Student: Which surface of the target does this minibinder cover?

Tutor: The target is a DUF222 domain-containing protein from Mycobacteriaceae. The binder's two helices lie across a strand, its neighboring loops and a helical stretch, where hydrophobic side chains mix with exposed backbone and positive charges. All the structures and outcomes we discuss are predictions from a model, plausible but untested by experiment.

Student: Here is the target sequence: MELPQYPQPIEVASNDRSITVGVNAWGQPTGVQLTEDARRLAGAELAARIKALYEIAKTAALAVHNVEHHRETKTWMPSWPTANHVETLLRGLTF

And here is the starting binder, our first reference: MTLEEALKELNRLLYEDNEAWNEYRENAESASKEEREEWERELDEIDDKIKDAAKEVLKLFRQQ

The predicted pose of the binder on its target:
């Protein structure tokens, strides 16, 4: 996904779009949305998928702050996520 | 319980899980074996609650 340039709410959806997780600009969870396709999942599988999507959404929200920091200071916060971290998590998403 | 209430509970548990993991990561290196085991039990309990909350969400979702 292409990261926003400024802190803002972020949503991340599974590849089949059956689950969407939202976070605020600081990566705190704001909601979960399901489509009909999610009805066929076992509860344990749904829980695992939601947690994985939340981790990506939180990582993205925090990475946007790092992008903003770099724009303002020309330096990166080294302990904070980057766009590459978000891309890696998305590439590892198997649902 | 309504679907909206179940989704809010699931969201609350996700927040609790994240906070508990942050605490564990910050303190585990310096913790005693007993302290690490207690944190791990807490994390397992939250994970079980998340699984149960997801089951309730699916149950309510299927009833609509």
């Amino acid at each position: 996904m292409e990261l926003p340039q400024y802190p803002q709410p972020i949503e991340v959806a599974s590849n089949d779009r059956s689950i969407t997780v939202g976070v605020n600009a600081w990566g705190q969870p704001t909601g979960v949305q399901l489509t009909e396709d999610a009805r066929r999942l076992a509860g344990a599988e749904l829980a695992a998928r939601i947690k994985a999507l939340y981790e990506i959404a939180k990582t993205a929200a925090l990475a946007v702050h790092n992008v903003e920091h770099h724009r303002e200071t020309k330096t990166w916060m080294p302990s904070w996520p980057t766009a590459n971290h978000v891309e890696t998590l998305l590439r590892g998403l198997t649902f | 319980m309504t679907l909206e209430e179940a989704l809010k509970e699931l969201n609350r548990l996700l927040y609790e899980d994240n906070e508990a993991w942050n605490e564990y990561r910050e303190n585990a290196e310096s913790a005693s074996k007993e302290e690490r085991e207690e944190w791990e039990r807490e994390l397992d309990e939250i994970d079980d609650k998340i699984k149960d909350a997801a089951k309730e969400v699916l149950k309510l979702f299927r009833q609509q």

Each mutant is compared with the reference, the best design so far. What happens with binder Arg25 to Met?

Tutor: It ranks higher and becomes the reference. Arg25, on the first helix, sits near target Lys58, whereas Met25 makes no lasting contact. The gain probably comes from removing repulsion between two positive charges.

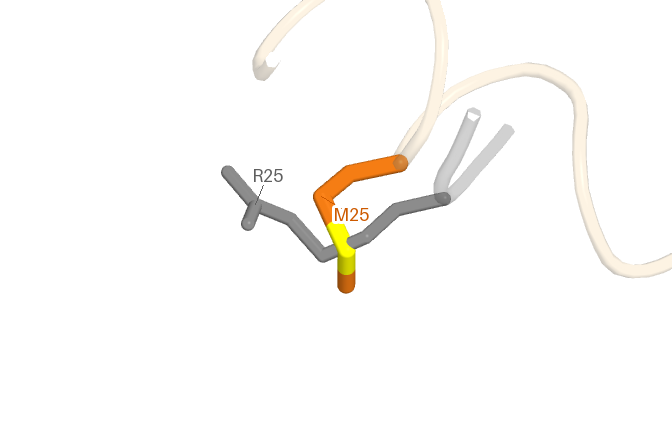
Binder Arg25 to Met, with the old side chain gray and the new one orange; target residues are blue in close-ups, but none is near enough to appear here. These views use one predicted model apiece and draw its polar contacts as dashes; the discussion ignores those that don't recur across predictions.

Student: What about Tyr15 to Trp together with Trp21 to Gln, both on the first helix?

Tutor: Predicted binding is improved, and both are carried forward. Trp15 gives up tyrosine's hydrogen bond to target Gln28 but still lies against Gln28 and Pro29, which may suit its broader ring. Gln21 grazes target Glu55, where Trp21 had no stable contact, and binder Asn22 gains a hydrogen bond to target Lys58. Neither mutation can take the credit alone.

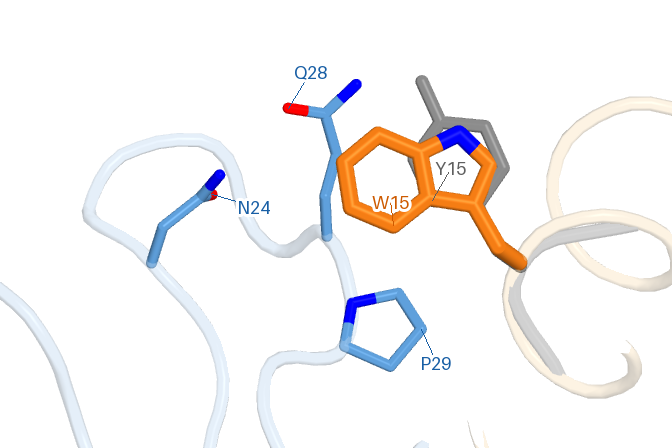
Binder Tyr15 to Trp, beside target Asn24, Gln28 and Pro29.

Student: And Asp17 to Thr on the first helix, with Leu58 to Phe on the second?

Tutor: This mutant ranks far lower, so the reference stays. Asp17 forms a salt bridge with target Lys51, and Leu58 rests on target Ala42 and Leu46. The mutant cannot be placed reliably on the target, so its contacts are unknown. A lost charge pair, crowding by the ring, or both could be responsible.

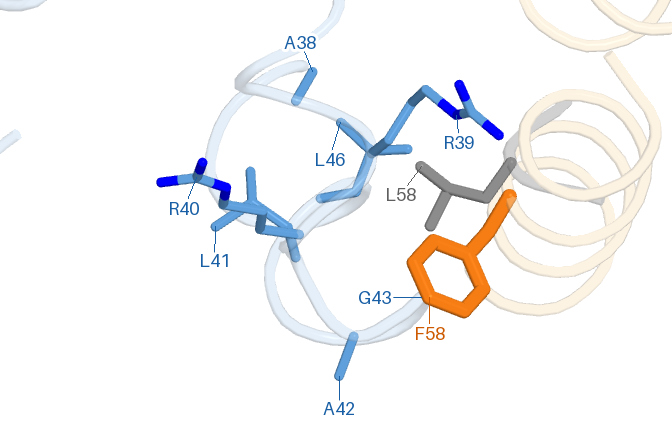
Binder Leu58 to Phe, with nearby target residues including Arg39, Ala42 and Leu46.

Student: How does Asn18 to Ser fare?

Tutor: It is disfavored by the calculation and dropped. On the first helix, Asn18 hydrogen-bonds to target Tyr54 and Lys58 and packs against both. Serine keeps both bonds but loses the packing against Lys58. Elsewhere, binder Ile50 meets target Lys51, while binder Ala54 leaves target Gly43. The shorter side chain may fill this spot less well.

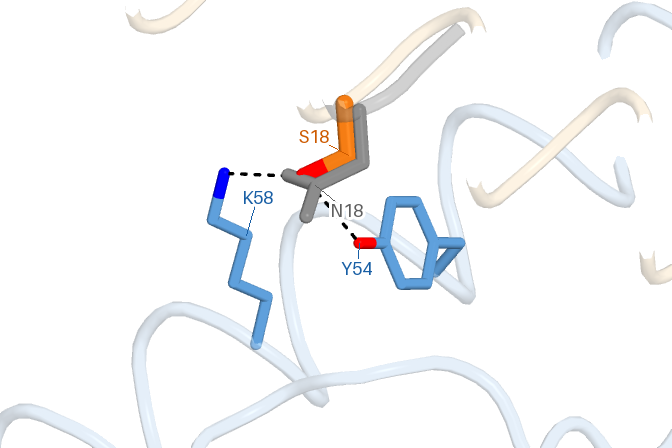
Binder Asn18 to Ser, beside target Tyr54 and Lys58.

Student: What about Trp15 to Glu with Phe61 to Ala?

Tutor: That is expected to be a much weaker binder, and neither mutation is kept. Glu15 retains target Pro29 but loses Gln28. Phe61, near the end of the second helix, covers target Leu34, Thr35, Glu36 and Arg39, with a backbone hydrogen bond to Arg39. Alanine keeps only the packing against Arg39. Both mutations remove nonpolar surface, so either could contribute.

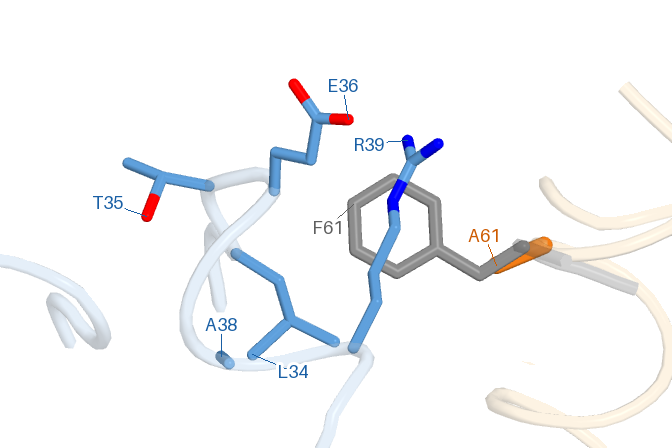
Binder Phe61 to Ala, near target Leu34, Thr35, Glu36, Ala38 and Arg39.

Student: And Lys55 to Arg with Phe61 to Tyr, both on the second helix?

Tutor: Predicted binding is essentially unchanged, so the reference stands. Lys55 skims target Gly43, and arginine skims Ala44 as well. Tyr61 still meets target Leu34 and Arg39, but loses Thr35, Glu36 and the backbone hydrogen bond. Some contacts elsewhere also disappear, so the contacts do not readily explain the tie.

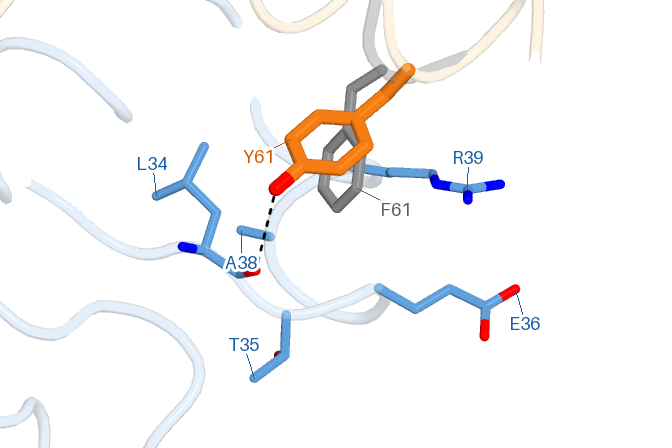
Binder Phe61 to Tyr, near target Leu34, Thr35, Glu36, Ala38 and Arg39.

Student: What does Phe61 to Leu do?

Tutor: The calculation favors it, and Leu61 joins the reference. Leucine sits against target Ala38 and Arg39, giving up the ring's wider reach. Meanwhile, binder Leu7 gains target Leu34 and binder Leu10 gains target Ile50, although binder Asn22 loses its hydrogen bond. A more compact hydrophobic side chain here may let the first helix settle closer.

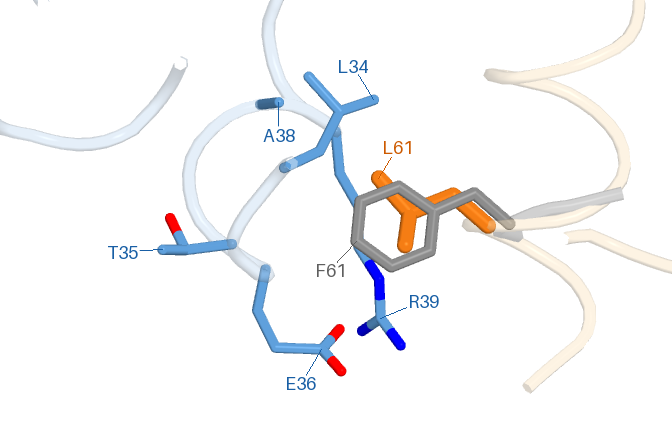
Binder Phe61 to Leu, near target Leu34, Thr35, Glu36, Ala38 and Arg39.

Student: How about Lys55 to Leu?

Tutor: Predicted binding is greatly reduced, and lysine stays. Leucine presses against target Gly43, which lysine only brushes. Binder Trp15 gains a hydrogen bond to the backbone of target Pro29, but binder Asn11 loses target Thr30, and binder Asp17 approaches the like charge of target Glu55. Closer packing at one point may shift the binder unfavorably elsewhere.

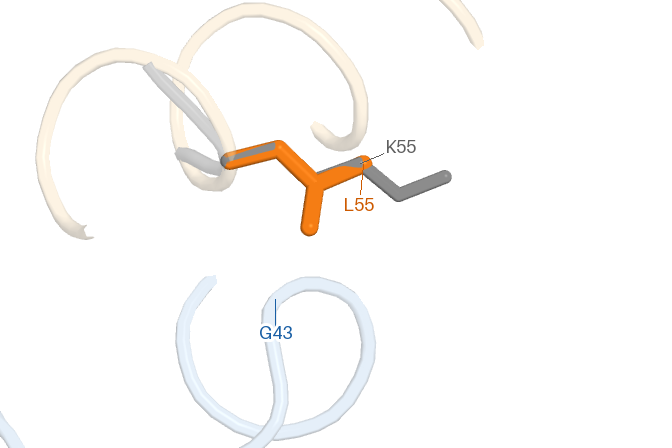
Binder Lys55 to Leu, beside target Gly43.

Student: What happens with Asn11 to Ile, on the first helix?

Tutor: It ranks far lower and is discarded. Asn11 hydrogen-bonds to the backbone of target Pro29 and Gly31. Isoleucine covers Pro29, Thr30 and Gly31, but its side chain cannot form those bonds, probably leaving polar backbone groups buried without partners. Binder Leu7 and Leu10 also lose their hydrophobic contacts.

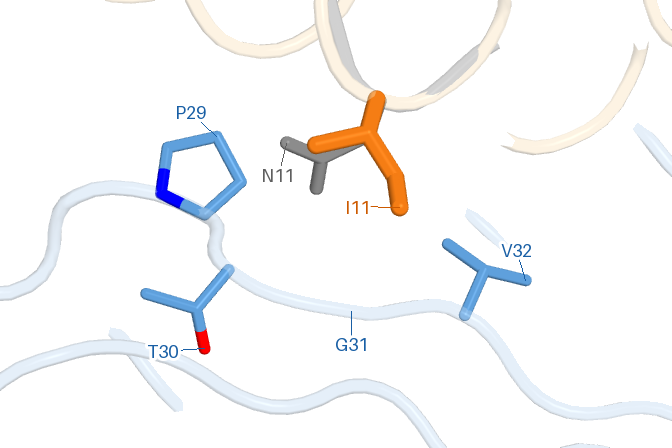
Binder Asn11 to Ile, against target Pro29, Thr30, Gly31 and Val32.

Student: And Trp15 to Glu by itself?

Tutor: It is strongly disfavored, so tryptophan remains. Glutamate again touches target Pro29 without Gln28. Binder Asn11 loses its hydrogen bond to the Pro29 backbone, and binder Leu7 and Leu10 lose packing, despite new contacts from Asn18 and Asn22. This mutation is costly even alone, which suggests that a broad ring helps seat the helix on this loop.

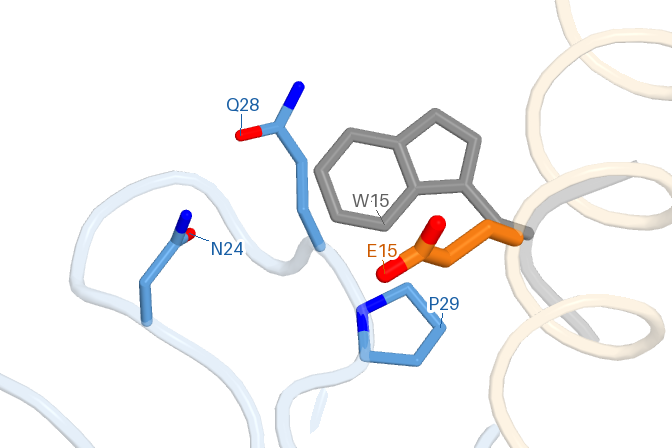
Binder Trp15 to Glu, beside target Asn24, Gln28 and Pro29.

Student: What about Leu7 to Lys, early in the first helix?

Tutor: This is expected to be a weaker binder and is not kept. Leu7 lies on Val32 and Leu34 of the target strand, while lysine only grazes Val32. Binder Leu61 picks up Leu34, but binder Leu10 loses target Ile50. A charged side chain is probably a poor match for this greasy patch.

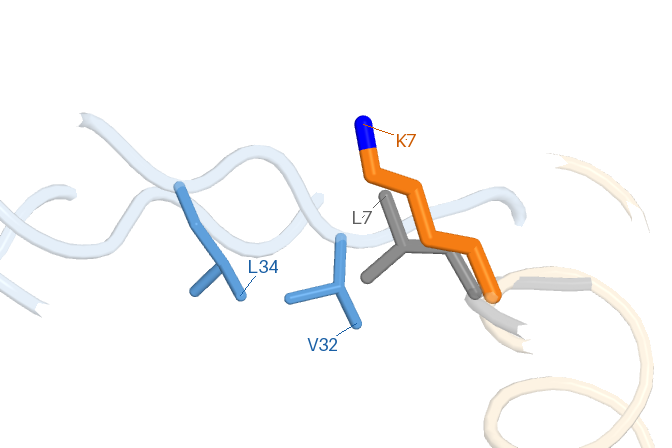
Binder Leu7 to Lys, beside target Val32 and Leu34.

Student: How does Leu14 to Val with Glu19 to Leu, on the same helix, turn out?

Tutor: The pair ranks far lower, leaving the reference in place. Leu14 spans target Pro29 and Ile50, whereas valine meets Tyr54 instead. Glu19 brushes target Gln28, and Leu19 has no consistent partner. Binder Asn11 also loses target Thr30. Valine's shorter reach and lower helix propensity are plausible causes, but the two mutations are not separated.

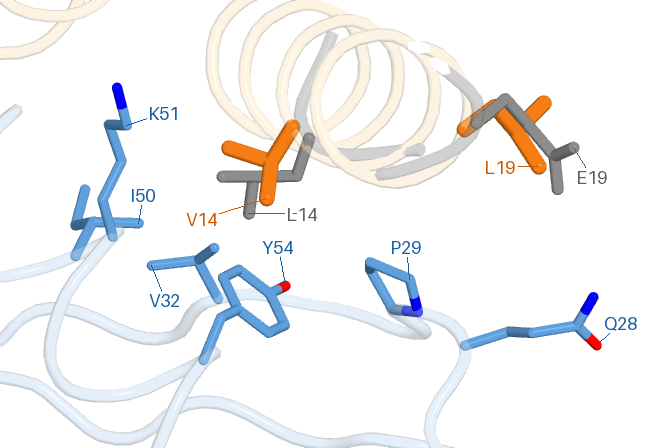
Binder Leu14 to Val and Glu19 to Leu, with target residues including Gln28, Pro29, Ile50 and Tyr54.

Student: What does Asn18 to Ser do now that the reference carries Leu61?

Tutor: Predicted binding is sharply reduced, and Asn18 stays. Both side chains hydrogen-bond to target Tyr54 and Lys58 and lean on Tyr54, so the local contacts do not explain the drop. Farther away, binder Leu10 loses target Ile50 and binder Leu61 trades target Ala38 for Leu34, perhaps reflecting a change in seating.

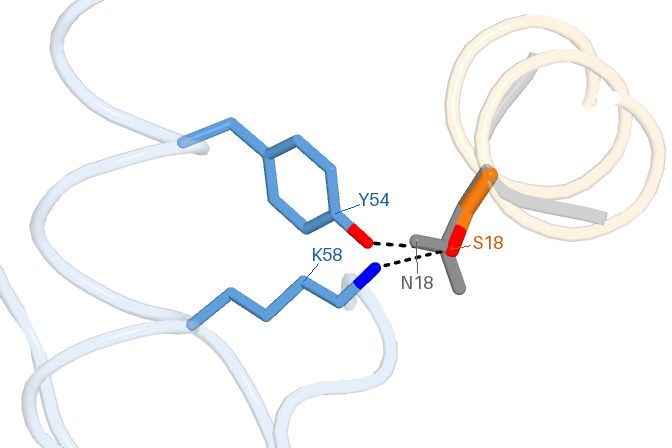
Binder Asn18 to Ser, with target Tyr54 and Lys58.

Student: And Leu61 to Glu?

Tutor: The calculation strongly disfavors it, so leucine is retained. Glutamate forms a salt bridge with target Arg39 but loses Ala38. Binder Leu7 and Leu10 lose their packing, and binder Asp17 nears target Glu55. The new charge pair apparently cannot make up for those changes.

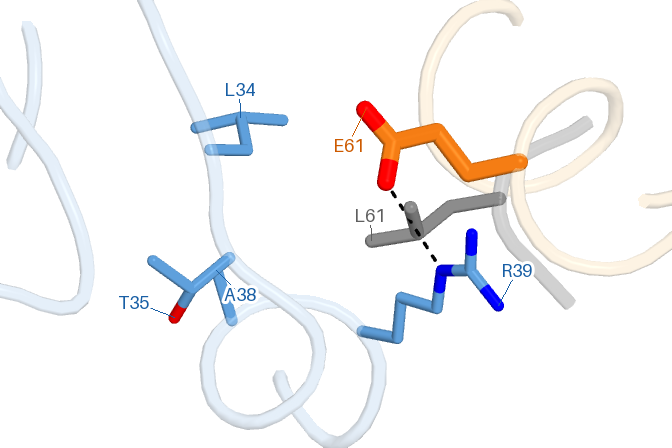
Binder Leu61 to Glu, near target Leu34, Thr35, Ala38 and Arg39.

Student: What about Leu3 to Tyr, at the start of the first helix?

Tutor: It is expected to be a stronger binder and becomes the reference. Leu3 has no persistent contact, while tyrosine just reaches target Leu34. Binder Asn22 regains its hydrogen bond to target Lys58, and binder Leu61 replaces Leu7 against Leu34, although binder Leu10 loses target Ile50. These mixed changes offer no clear explanation for the gain.

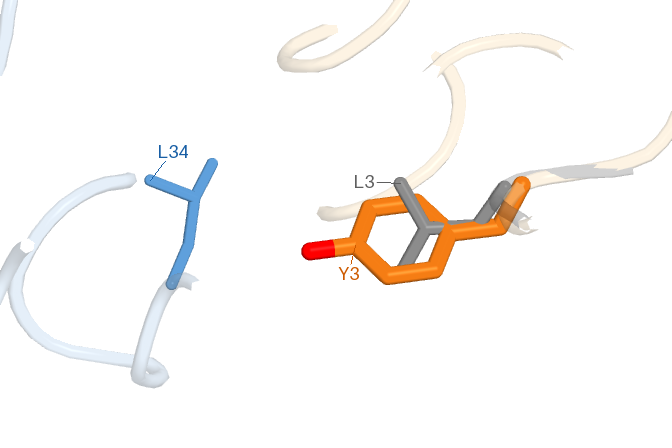
Binder Leu3 to Tyr, beside target Leu34.

Student: And Asn18 to Ser with Leu61 to Tyr?

Tutor: That mutant ranks far lower and is set aside. Ser18 keeps asparagine's contacts. Tyr61 retains target Leu34 and Arg39 and adds Thr35, exchanging the backbone hydrogen bond to Arg39 for a bond to the backbone of Thr35. Binder Leu7 loses target Val32. Serine is disfavored alone in earlier references, so tyrosine need not be the cause.

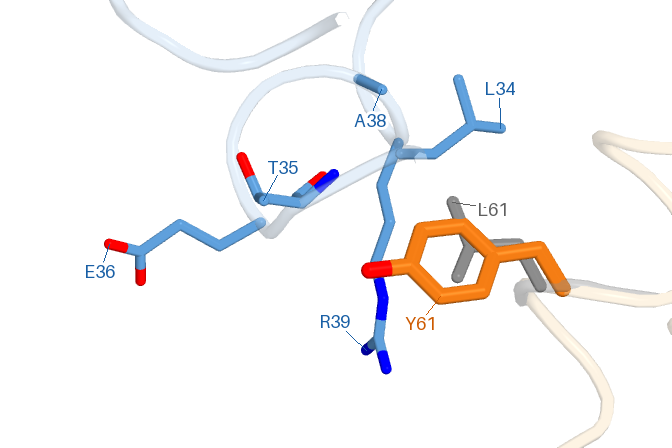
Binder Leu61 to Tyr, near target Leu34, Thr35, Glu36, Ala38 and Arg39.

Student: Which design is best overall?

Tutor: The one carrying Tyr3, Trp15, Gln21, Met25 and Leu61. It ranks far higher than the start, and its interface is predicted with confidence. Its sequence is: MTYEEALKELNRLLWEDNEAQNEYMENAESASKEEREEWERELDEIDDKIKDAAKEVLKLLRQQ

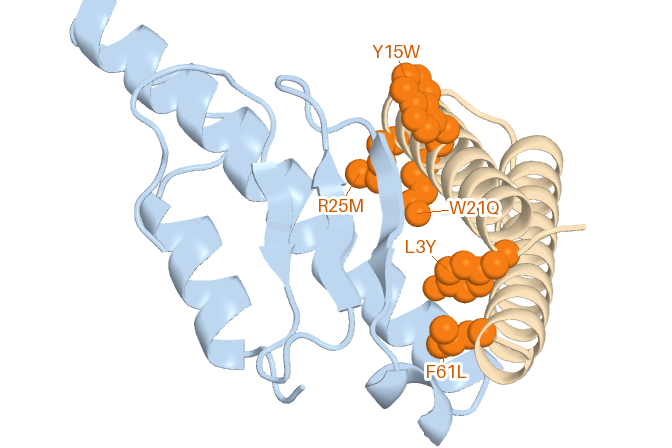
The whole final complex, with the target pale blue, the binder pale orange and side chains that differ from the start as orange spheres.

Student: So what does this target want from a binder?

Tutor: The predictions favor hydrophobic packing interspersed with well-placed polar groups. On the binder's first helix, that means Leu7 on target Val32, Leu14 between target Pro29 and Ile50, and an aromatic ring at position 15 over target Gln28 and Pro29. Asparagine is preferred at position 11, bonding to the target backbone, and at 18, bonding to target Tyr54 and Lys58. At the edges, tyrosine is favored at 3 and uncharged methionine at 25.

On the second helix, Ala54 and Leu58 cover target Leu46, Arg62 bonds to the backbone of target Arg39 and Leu41, and position 61 does best with leucine against target Leu34 and Arg39. Binder Asp17 and Asp47 both pair with target Lys51, though neither is tested alone.

The predictions argue against a positive charge beside target Lys58, charged replacements at binder positions 7, 15 and 61, isoleucine at 11, serine at 18 and leucine at 55. An added contact or salt bridge is best judged by what the rest of the interface gives up for it.